Antibody variants against a bacterial DUF2513 domain-containing protein

The target was a bacterial DUF2513 domain-containing protein: MKRDMDLIRAMVIALENSHLNGLPDVDKAEFNYHAQLLIEAGLAEGALAPAQRGIPTAALLWRLTWLGHDFADAIRNDTIWNSAKEKVIKPSASWTFGVLLDFLKLEIRRHIPGLE

The starting antibody Fv, numbered sequentially along each chain, was: VH: EVQLVESGGGLVQPGGSLRLSCAASGFTISDDYMNWVRQAPGKGLEWVGEIKDKLDKGTTHYAESVKGRFTISRDDSKNSLYLQMNSLKTEDTAVYYCAREPDSYSYETDDELAKAPWGQGTTVTVSS VL: DIVMTQTPLSLSVTPGQPASISCKSSQSLRSWSGINYLNWVLQKPGQSPQRLIYEATNRDSGVPDRFSGSGSGTDFTLKISRVEAEDVGVYYCMQYKYDWTFGQGTKLEIK

Here is the predicted structure of the unmutated complex.
């Protein structure tokens, strides 16, 4: 299944306020696959049932990690998120989750007076 | 230029093994999802398997007809994709293609990087 | 398993006339963000396949304007506004939301 970073964003934001076992208009396989990605990236804690064809058969997310909360704070701003998509995610070459996080931290600092 | 070139096809007996190669140029093979597709004589296209990009840790998935017999791998130093075929059957007789799938988040792409080329194909014949 | 159903399986078209190919999937190919993971692929006689349309509606670079893709979710259409002799071959729809699945193919011939 293809990775959908806009869905990643939506799941991280929704997880701030409650446990997740699904989202509106998200099929089960889409949700479960992306829940696995959130856990693997260290953004969320949860449980996964055994995978079939690389997609977990069930997923439940309990909470964001500390890193997950930092990510949520950064990506909540549409301007910062769109900038991240255009400058980091959109180029198909060589982006990593660490590079994305570093970029997001820099973009947040640009919006705080007295920081560079 | 973005290109894919398959090689390693040939005639092999049932139960034999063969290794196909796909050399990539013009892009870094580990940045994309790569797929193997086959076409039996006079038949349509059949997906064989995929290897995901480095962000998805190069995980592999296979069609049920080949699972446990075929293995996809990637050599980043040679910018090449491989298909190891074991326990070959007569129904594995086909032209084998490698195909590139660009990152789905390429919203404004270099025309070259947005291309999804298929190789020229390499023929595998499994007969006694 | 996702089933991809193409209709018709064969077309015979007079040059300059339009052609239309339908592709139906057993499951939605639409992502949460609204992307339809469907490609149209052409295999000309004696050639390897080539992608024509990606994400249901986007023409690849170098594909003539007479090709257009439409549809969403489970129902998709490829249209050729004016068929030319170079358009002969087999047209496949292909889903790539999951492990790839091809339709049966539609053979386009010139009358």
């Amino acid at each position: 299944m293809k990775r959908d970073m806009d869905l990643i964003r939506a799941m991280v934001i929704a997880l701030e306020n409650s446990h997740l076992n699904g989202l509106p208009d998200v099929d089960k396989a889409e949700f479960n696959y992306h829940a696995q990605l959130l856990i693997e990236a260290g953004l969320a804690e949860g449980a996964l049932a055994p995978a079939q064809r690389g997609i977990p058969t069930a997923a439940l997310l309990w909470r964001l990690t500390w890193l997950g909360h930092d990510f949520a704070d950064a990506i909540r701003n549409d301007t910062i998120w769109n900038s991240a998509k255009e400058k980091v995610i959109k180029p198909s070459a060589s982006w990593t989750f660490g590079v994305l996080l570093d970029f997001l931290k820099l973009e947040i600092r640009r919006h705080i007076p007295g920081l560079e | 230029e973005v290109q894919l070139v398959e090689s390693g096809g040939g005639l092999v007996q049932p139960g034999g093994s063969l290794r196909l190669s796909c050399a990539a140029s013009g892009f870094t093979i580990s940045d994309d999802y790569m797929n193997w597709v086959r076409q039996a004589p006079g038949k349509g296209l059949e997906w064989v398997g995929e290897i995901k990009d480095k962000l998805d840790k190069g995980t592999t998935h296979y069609a049920e007809s080949v699972k446990g017999r075929f293995t996809i791998s990637r050599d980043d130093s040679k910018n090449s994709l491989y298909l190891q075929m074991n326990s070959l059957k007569t129904e594995d007789t086909a032209v084998y293609y490698c195909a590139r799938e660009p990152d789905s988040y390429s919203y404004e792409t270099d025309d070259e990087l947005a291309k999804a080329p298929w190789g020229q194909g390499t023929t595998v014949t499994v007969s006694s | 398993d996702i089933v991809m159903t193409q209709t018709p399986l064969s077309l015979s078209v007079t040059p300059g006339q339009p052609a239309s190919i339908s592709c139906k999937s057993s499951q939605s190919l639409r992502s949460w963000s609204g992307i339809n993971y469907l490609n149209w692929v052409l295999q000309k006689p004696g050639q390897s396949p080539q992608r024509l349309i990606y994400e249901a509606t986007n023409r690849d670079s170098g594909v003539p304007d007479r090709f257009s893709g439409s549809g969403s979710g489970t129902d998709f259409t490829l249209k050729i506004s004016r068929v030319e002799a170079e358009d002969v071959g087999v047209y496949y729809c292909m889903q790539y939301k999951y492990d790839w699945t091809f339709g049966q193919g539609t053979k386009l011939e010139i009358k």

All structures and outcomes here came from computed predictions, and no affinity was measured.

For the first variant, heavy-chain p.Ser106Arg in CDR-H3 with light-chain p.Lys97Tyr in CDR-L3, the predicted binding verdict was strongly favorable relative to the start. Where the serine had only grazed target Lys90, arginine lay along the target loop at Lys90, Ser92 and Ala93. The tyrosine replaced the lysine's salt bridges to target Asp27 and Glu30 with hydrogen bonds and rested against target Met1. Either mutation could have driven the gain, and both were carried forward.

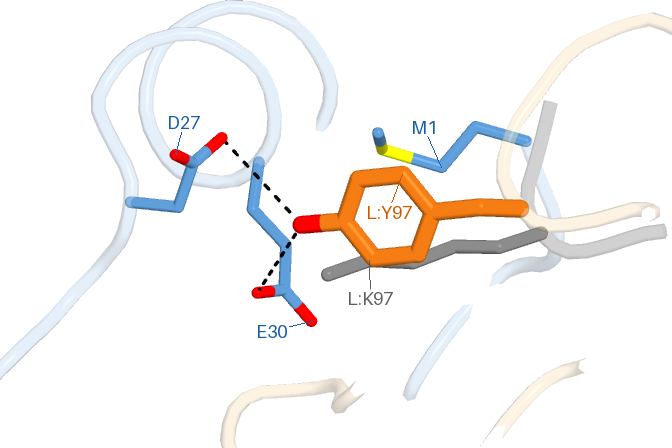
Light-chain p.Lys97Tyr near target Met1, Asp27 and Glu30, with the old side chain gray, the new one orange and target residues blue. Throughout, dashed lines are the polar contacts of just the one model drawn; the discussion ignores those that don't recur across predictions.

The outcome of heavy-chain p.Asp56Ile in CDR-H2 with heavy-chain p.Tyr105Asn in CDR-H3 was a predicted loss of binding against the best design so far. Isoleucine reached target Leu37 but gave up the aspartate's salt bridge to target Arg3. The tyrosine had hydrogen-bonded to target Glu86 and leaned on Lys90, which asparagine scarcely reached. The new hydrophobic contact apparently could not cover these losses.

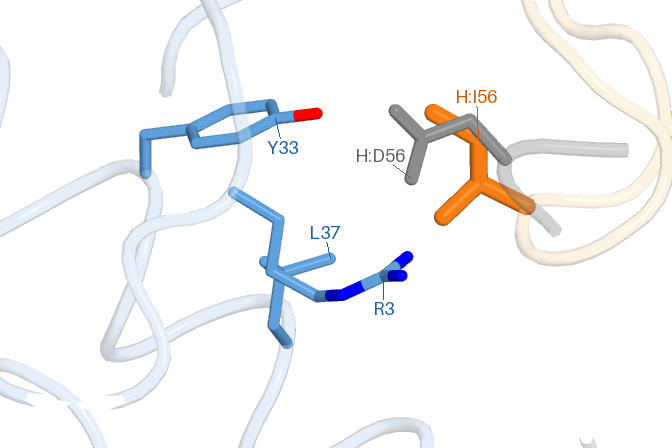
Heavy-chain p.Asp56Ile near target Arg3, Tyr33 and Leu37.

Taken together, heavy-chain p.Tyr33Val in CDR-H1 and light-chain p.Trp32Asn in CDR-L1 appeared to disfavor predicted binding strongly. Valine kept neither the tyrosine's contact with target Lys2 nor its hydrogen bond to the target Met1 backbone. Asparagine retained a main-chain hydrogen bond to target Glu30 but uncovered the target patch of Asp6, Leu7, Ala10 and Val26. Lost aromatic surface was the likely cause, though each position's share was unknown.

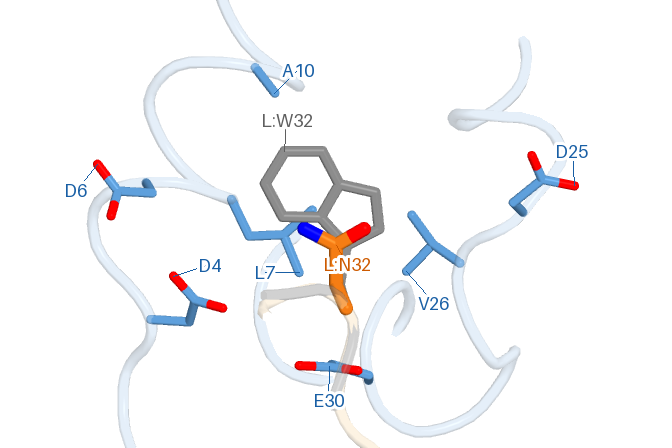
Light-chain p.Trp32Asn near target Asp6, Leu7, Ala10, Val26 and Glu30.

According to the structural model, heavy-chain p.Tyr105Leu and p.Arg106Ile greatly decreased binding. Leucine sat against target Ile89 and Lys90 but could not supply the tyrosine's hydrogen bond to Glu86. Isoleucine merely brushed target Lys90, suggesting that a short, branched side chain could not follow the loop as arginine had.

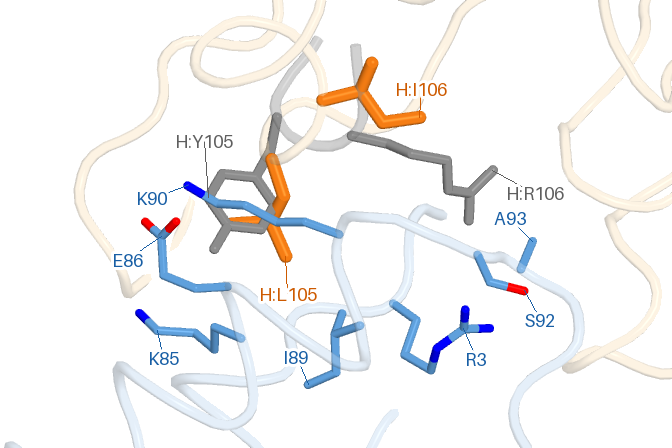
Heavy-chain p.Tyr105Leu and p.Arg106Ile near target Glu86, Ile89, Lys90, Ser92 and Ala93.

The variant with heavy-chain p.Tyr33Pro and p.Asp53Arg was predicted to associate less readily than the best design so far. Proline lost the tyrosine's contacts with target Met1 and Lys2. In CDR-H2, the aspartate had lightly touched target Ala93, whereas arginine put a positive charge beside target Arg3. Heavy-chain Glu101 also lost its salt bridge to target Lys2, so both repulsion and missing contacts may have contributed.

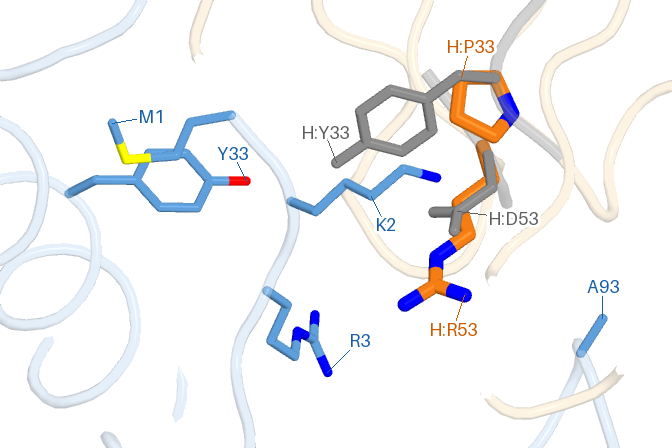
Heavy-chain p.Tyr33Pro and p.Asp53Arg near target Met1, Lys2, Arg3 and Ala93.

For heavy-chain p.Tyr105Glu with p.Arg106Ala, the computed binding verdict was strongly unfavorable. Glutamate might have been expected to pair with target Lys90, but it made only marginal contact, and the tyrosine's bond to target Glu86 disappeared. Alanine just skimmed target Lys90 and Pro91, leaving bare much of the loop that arginine had covered.

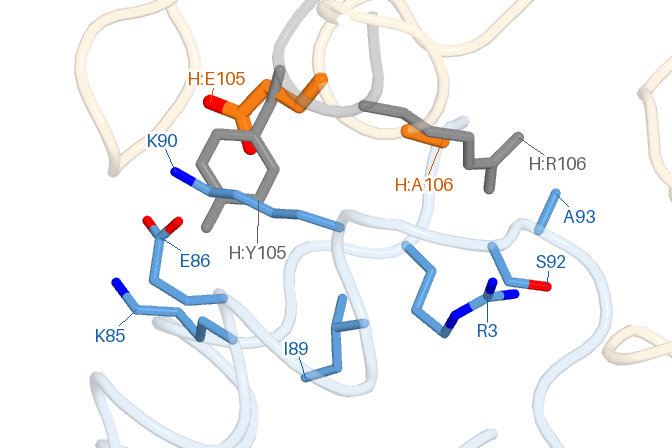
Heavy-chain p.Tyr105Glu and p.Arg106Ala near target Glu86, Lys90, Ser92 and Ala93.

The outcome of heavy-chain p.Arg106Ile alone was a predicted loss of binding. Close contact with the target loop gave way to glancing contact at Lys90, Pro91 and Ser92, and heavy-chain Tyr105 lost its bond to target Glu86. This isolated a contribution from the arginine. Because the loss had been larger when heavy-chain p.Tyr105Leu accompanied this mutation, the tyrosine probably contributed too.

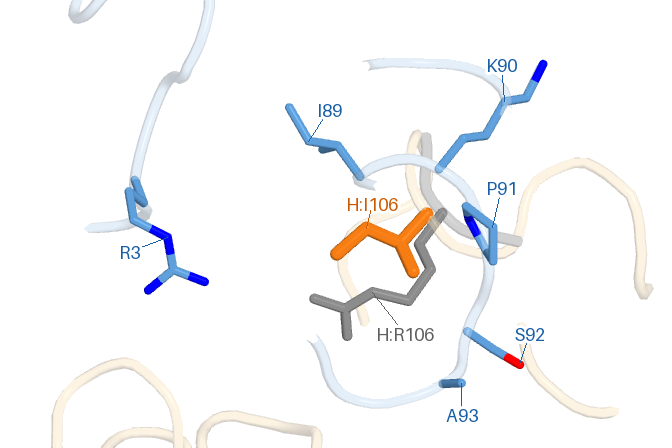
Heavy-chain p.Arg106Ile near target Lys90, Pro91, Ser92 and Ala93.

Taken on its own, heavy-chain p.Glu101Asn in CDR-H3 appeared to disfavor binding in the model. Glutamate had lain against target Lys2 and formed a salt bridge with it, while neutral asparagine offered only a main-chain hydrogen bond. Heavy-chain Asp103 took over the salt bridge, but apparently did not substitute fully for an acid at position 101.

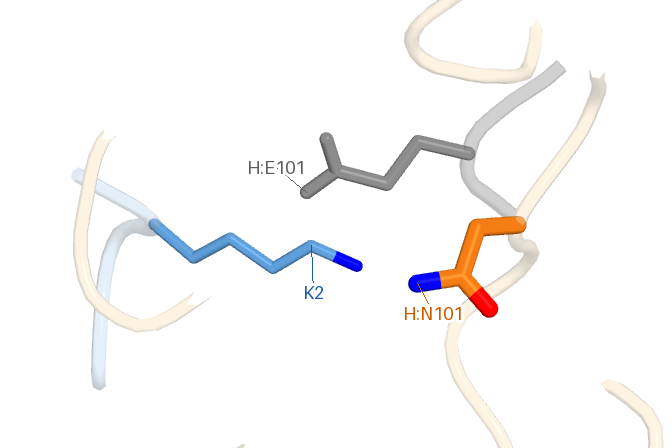
Heavy-chain p.Glu101Asn near target Lys2.

The variant with heavy-chain p.Leu55Val in CDR-H2 was predicted to associate about as readily as the best design so far. Valine lost the leucine's contact with target Ala93 but still met target Arg3 and Trp95. A smaller hydrophobic side chain thus seemed adequate, though it brought no advantage, and leucine stayed.

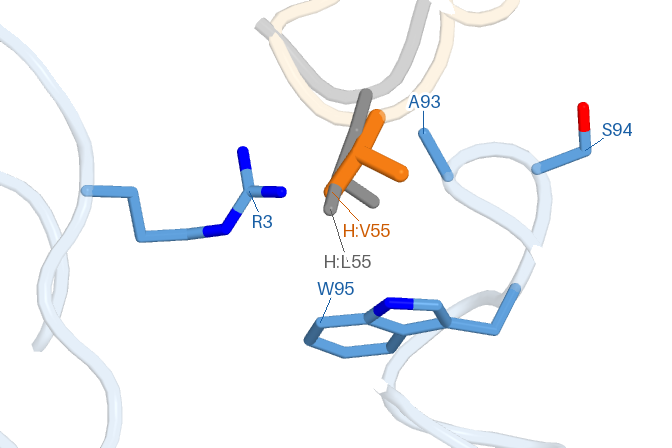
Heavy-chain p.Leu55Val near target Arg3, Ala93, Ser94 and Trp95.

For heavy-chain p.Tyr105Gly with p.Arg106Asp, the predicted binding verdict was strongly unfavorable. Glycine left only a trace of the tyrosine's contact with target Lys90, and aspartate made no lasting contact in the arginine's place. The salt bridge from heavy-chain Glu101 to target Lys2 also vanished, perhaps because the mutations unsettled CDR-H3 more widely.

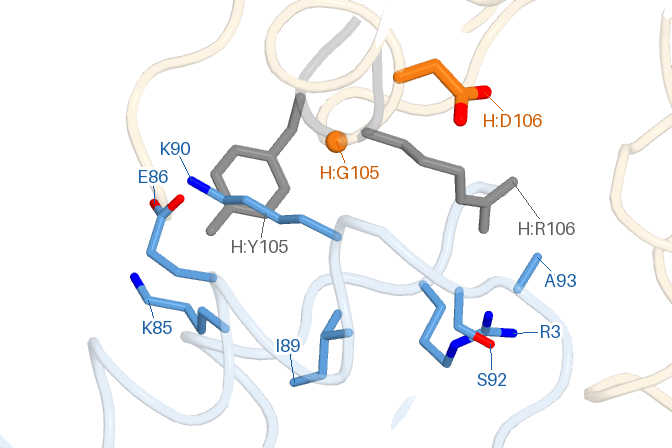
Heavy-chain p.Tyr105Gly and p.Arg106Asp near target Glu86, Lys90, Ser92 and Ala93.

The outcome of heavy-chain p.Asp56Glu was a predicted gain in binding. Glutamate preserved the salt bridge to target Arg3 and also reached a target helix, hydrogen-bonding to Tyr33 and touching Leu37. Its extra methylene probably supplied that reach without sacrificing the charge, as isoleucine had done. The mutation joined the best design so far.

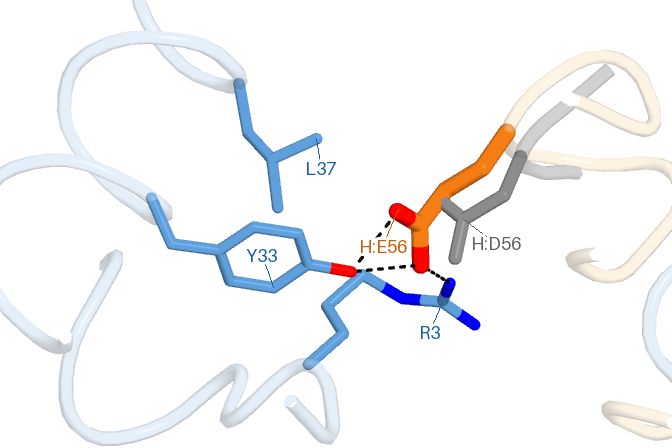
Heavy-chain p.Asp56Glu near target Arg3, Tyr33 and Leu37.

Taken together, heavy-chain p.Ser30Gly in CDR-H1 and p.Lys52Thr in CDR-H2 appeared to disfavor predicted binding. Neither serine nor glycine engaged the target consistently. The lysine had hydrogen-bonded to the target Met1 backbone and to target Tyr33, lying against the latter, which threonine hardly reached. Shortening the lysine was the likelier cause, although an effect of glycine on loop flexibility could not be excluded.

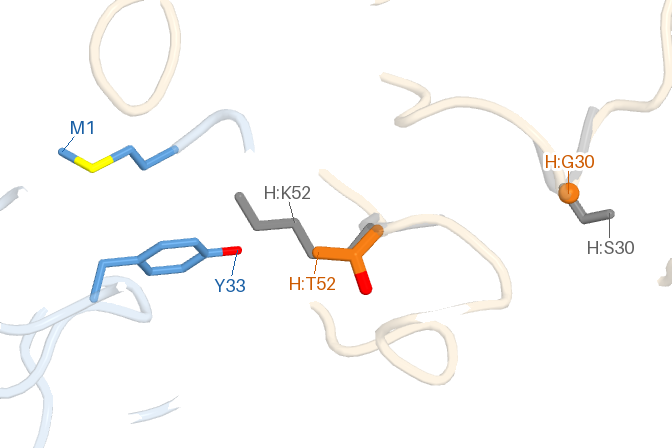
Heavy-chain p.Ser30Gly and p.Lys52Thr with target Met1 and Tyr33.

According to the structural model, heavy-chain p.Asp53Glu and p.Tyr105Phe greatly decreased binding. The aspartate formed a salt bridge with target Arg3 in the best design so far, and glutamate kept it. The tyrosine had rested on target Lys85, Ile89 and Lys90, whereas phenylalanine found no stable contact. This pointed to the missing hydroxyl, but the mutations were not separated, and the contacts did not explain why it should matter, since the tyrosine's bond to target Glu86 was already absent.

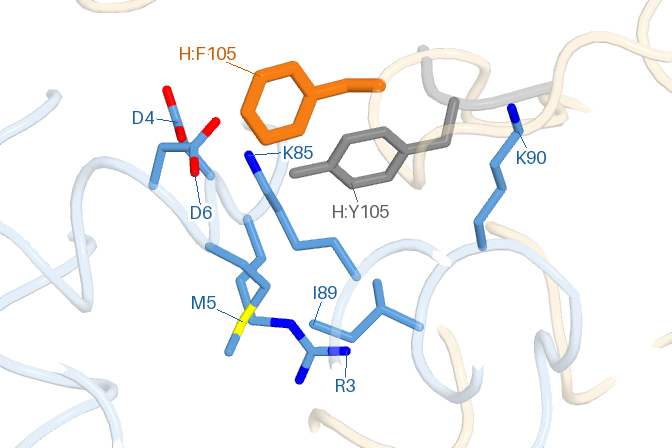
Heavy-chain p.Tyr105Phe near target Lys85, Ile89 and Lys90.

The variant with heavy-chain p.Glu101Asp and light-chain p.Trp32Phe was predicted to associate more readily than the best design so far. Aspartate sat less snugly against target Lys2 but kept the salt bridge. Phenylalanine covered target Asp6, Leu7, Ala10 and Val26 as tryptophan had, and heavy-chain Arg106 gained contact with target Lys90. These modest shifts did not clearly explain the improvement or assign it to either mutation, and both were carried forward.

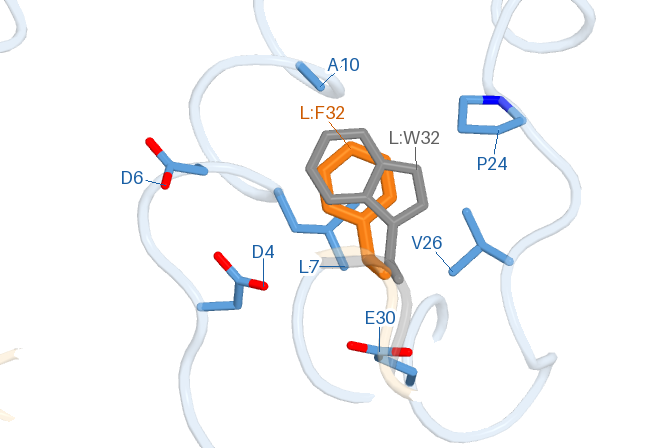
Light-chain p.Trp32Phe near target Asp6, Leu7, Ala10, Val26 and Glu30.

For light-chain p.Tyr96Phe with p.Tyr97Ser in CDR-L3, the predicted binding verdict was neutral. Phenylalanine maintained the contact with target Lys2. Serine gave up the tyrosine's hold on target Met1, Asp27 and Glu30, only grazing Met1 and Lys2. Light-chain Tyr98 may have compensated through a new backbone hydrogen bond with target Met1 and contact with target Ala29. Neither mutation was kept.

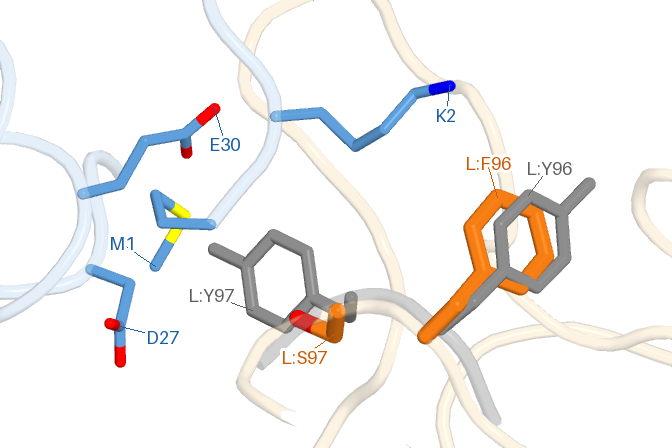
Light-chain p.Tyr96Phe and p.Tyr97Ser near target Met1, Lys2, Asp27 and Glu30.

The best design overall combined heavy-chain p.Asp56Glu, p.Glu101Asp and p.Ser106Arg with light-chain p.Trp32Phe and p.Lys97Tyr. It was predicted to bind far better than the start, and its interface was modelled with confidence.

Its sequence was: VH: EVQLVESGGGLVQPGGSLRLSCAASGFTISDDYMNWVRQAPGKGLEWVGEIKDKLEKGTTHYAESVKGRFTISRDDSKNSLYLQMNSLKTEDTAVYYCARDPDSYRYETDDELAKAPWGQGTTVTVSS VL: DIVMTQTPLSLSVTPGQPASISCKSSQSLRSFSGINYLNWVLQKPGQSPQRLIYEATNRDSGVPDRFSGSGSGTDFTLKISRVEAEDVGVYYCMQYYYDWTFGQGTKLEIK

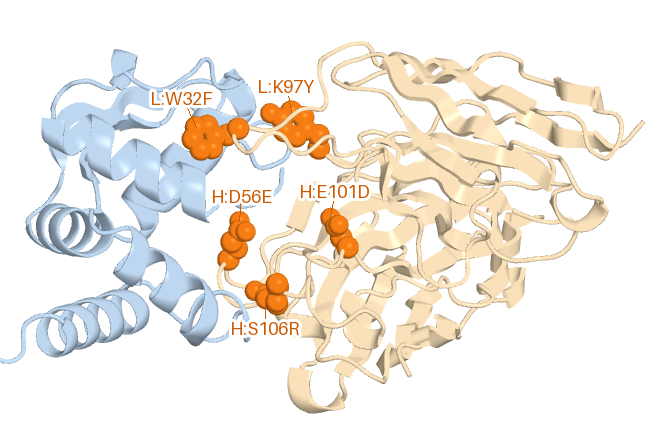
The final complex, with the target pale blue, the antibody pale orange and side chains that differ from the start as orange spheres.

The predictions favored acids facing the target's basic N-terminus: heavy-chain Asp101 at target Lys2, and heavy-chain Asp53 and Glu56 at target Arg3. Long side chains seemed useful where reach was needed, with heavy-chain Lys52 and Glu56 extending to target Tyr33, and heavy-chain Arg106 following the target loop from Lys90 to Ala93.

They also favored aromatic residues, though mostly on the evidence of paired mutations: heavy-chain Tyr33 against target Lys2, heavy-chain Tyr105 against target Lys85 and Lys90, and light-chain Phe32 over the largely hydrophobic patch around target Leu7, Ala10 and Val26. Heavy-chain position 55 and light-chain positions 96 and 97 tolerated the substitutions tried. The changes to avoid, by these predictions, were neutralizing the acids, placing a positive charge beside target Arg3, shortening heavy-chain Lys52 or Arg106, removing the rings at heavy-chain 33 and light-chain 32, and replacing heavy-chain Tyr105, possibly even with phenylalanine.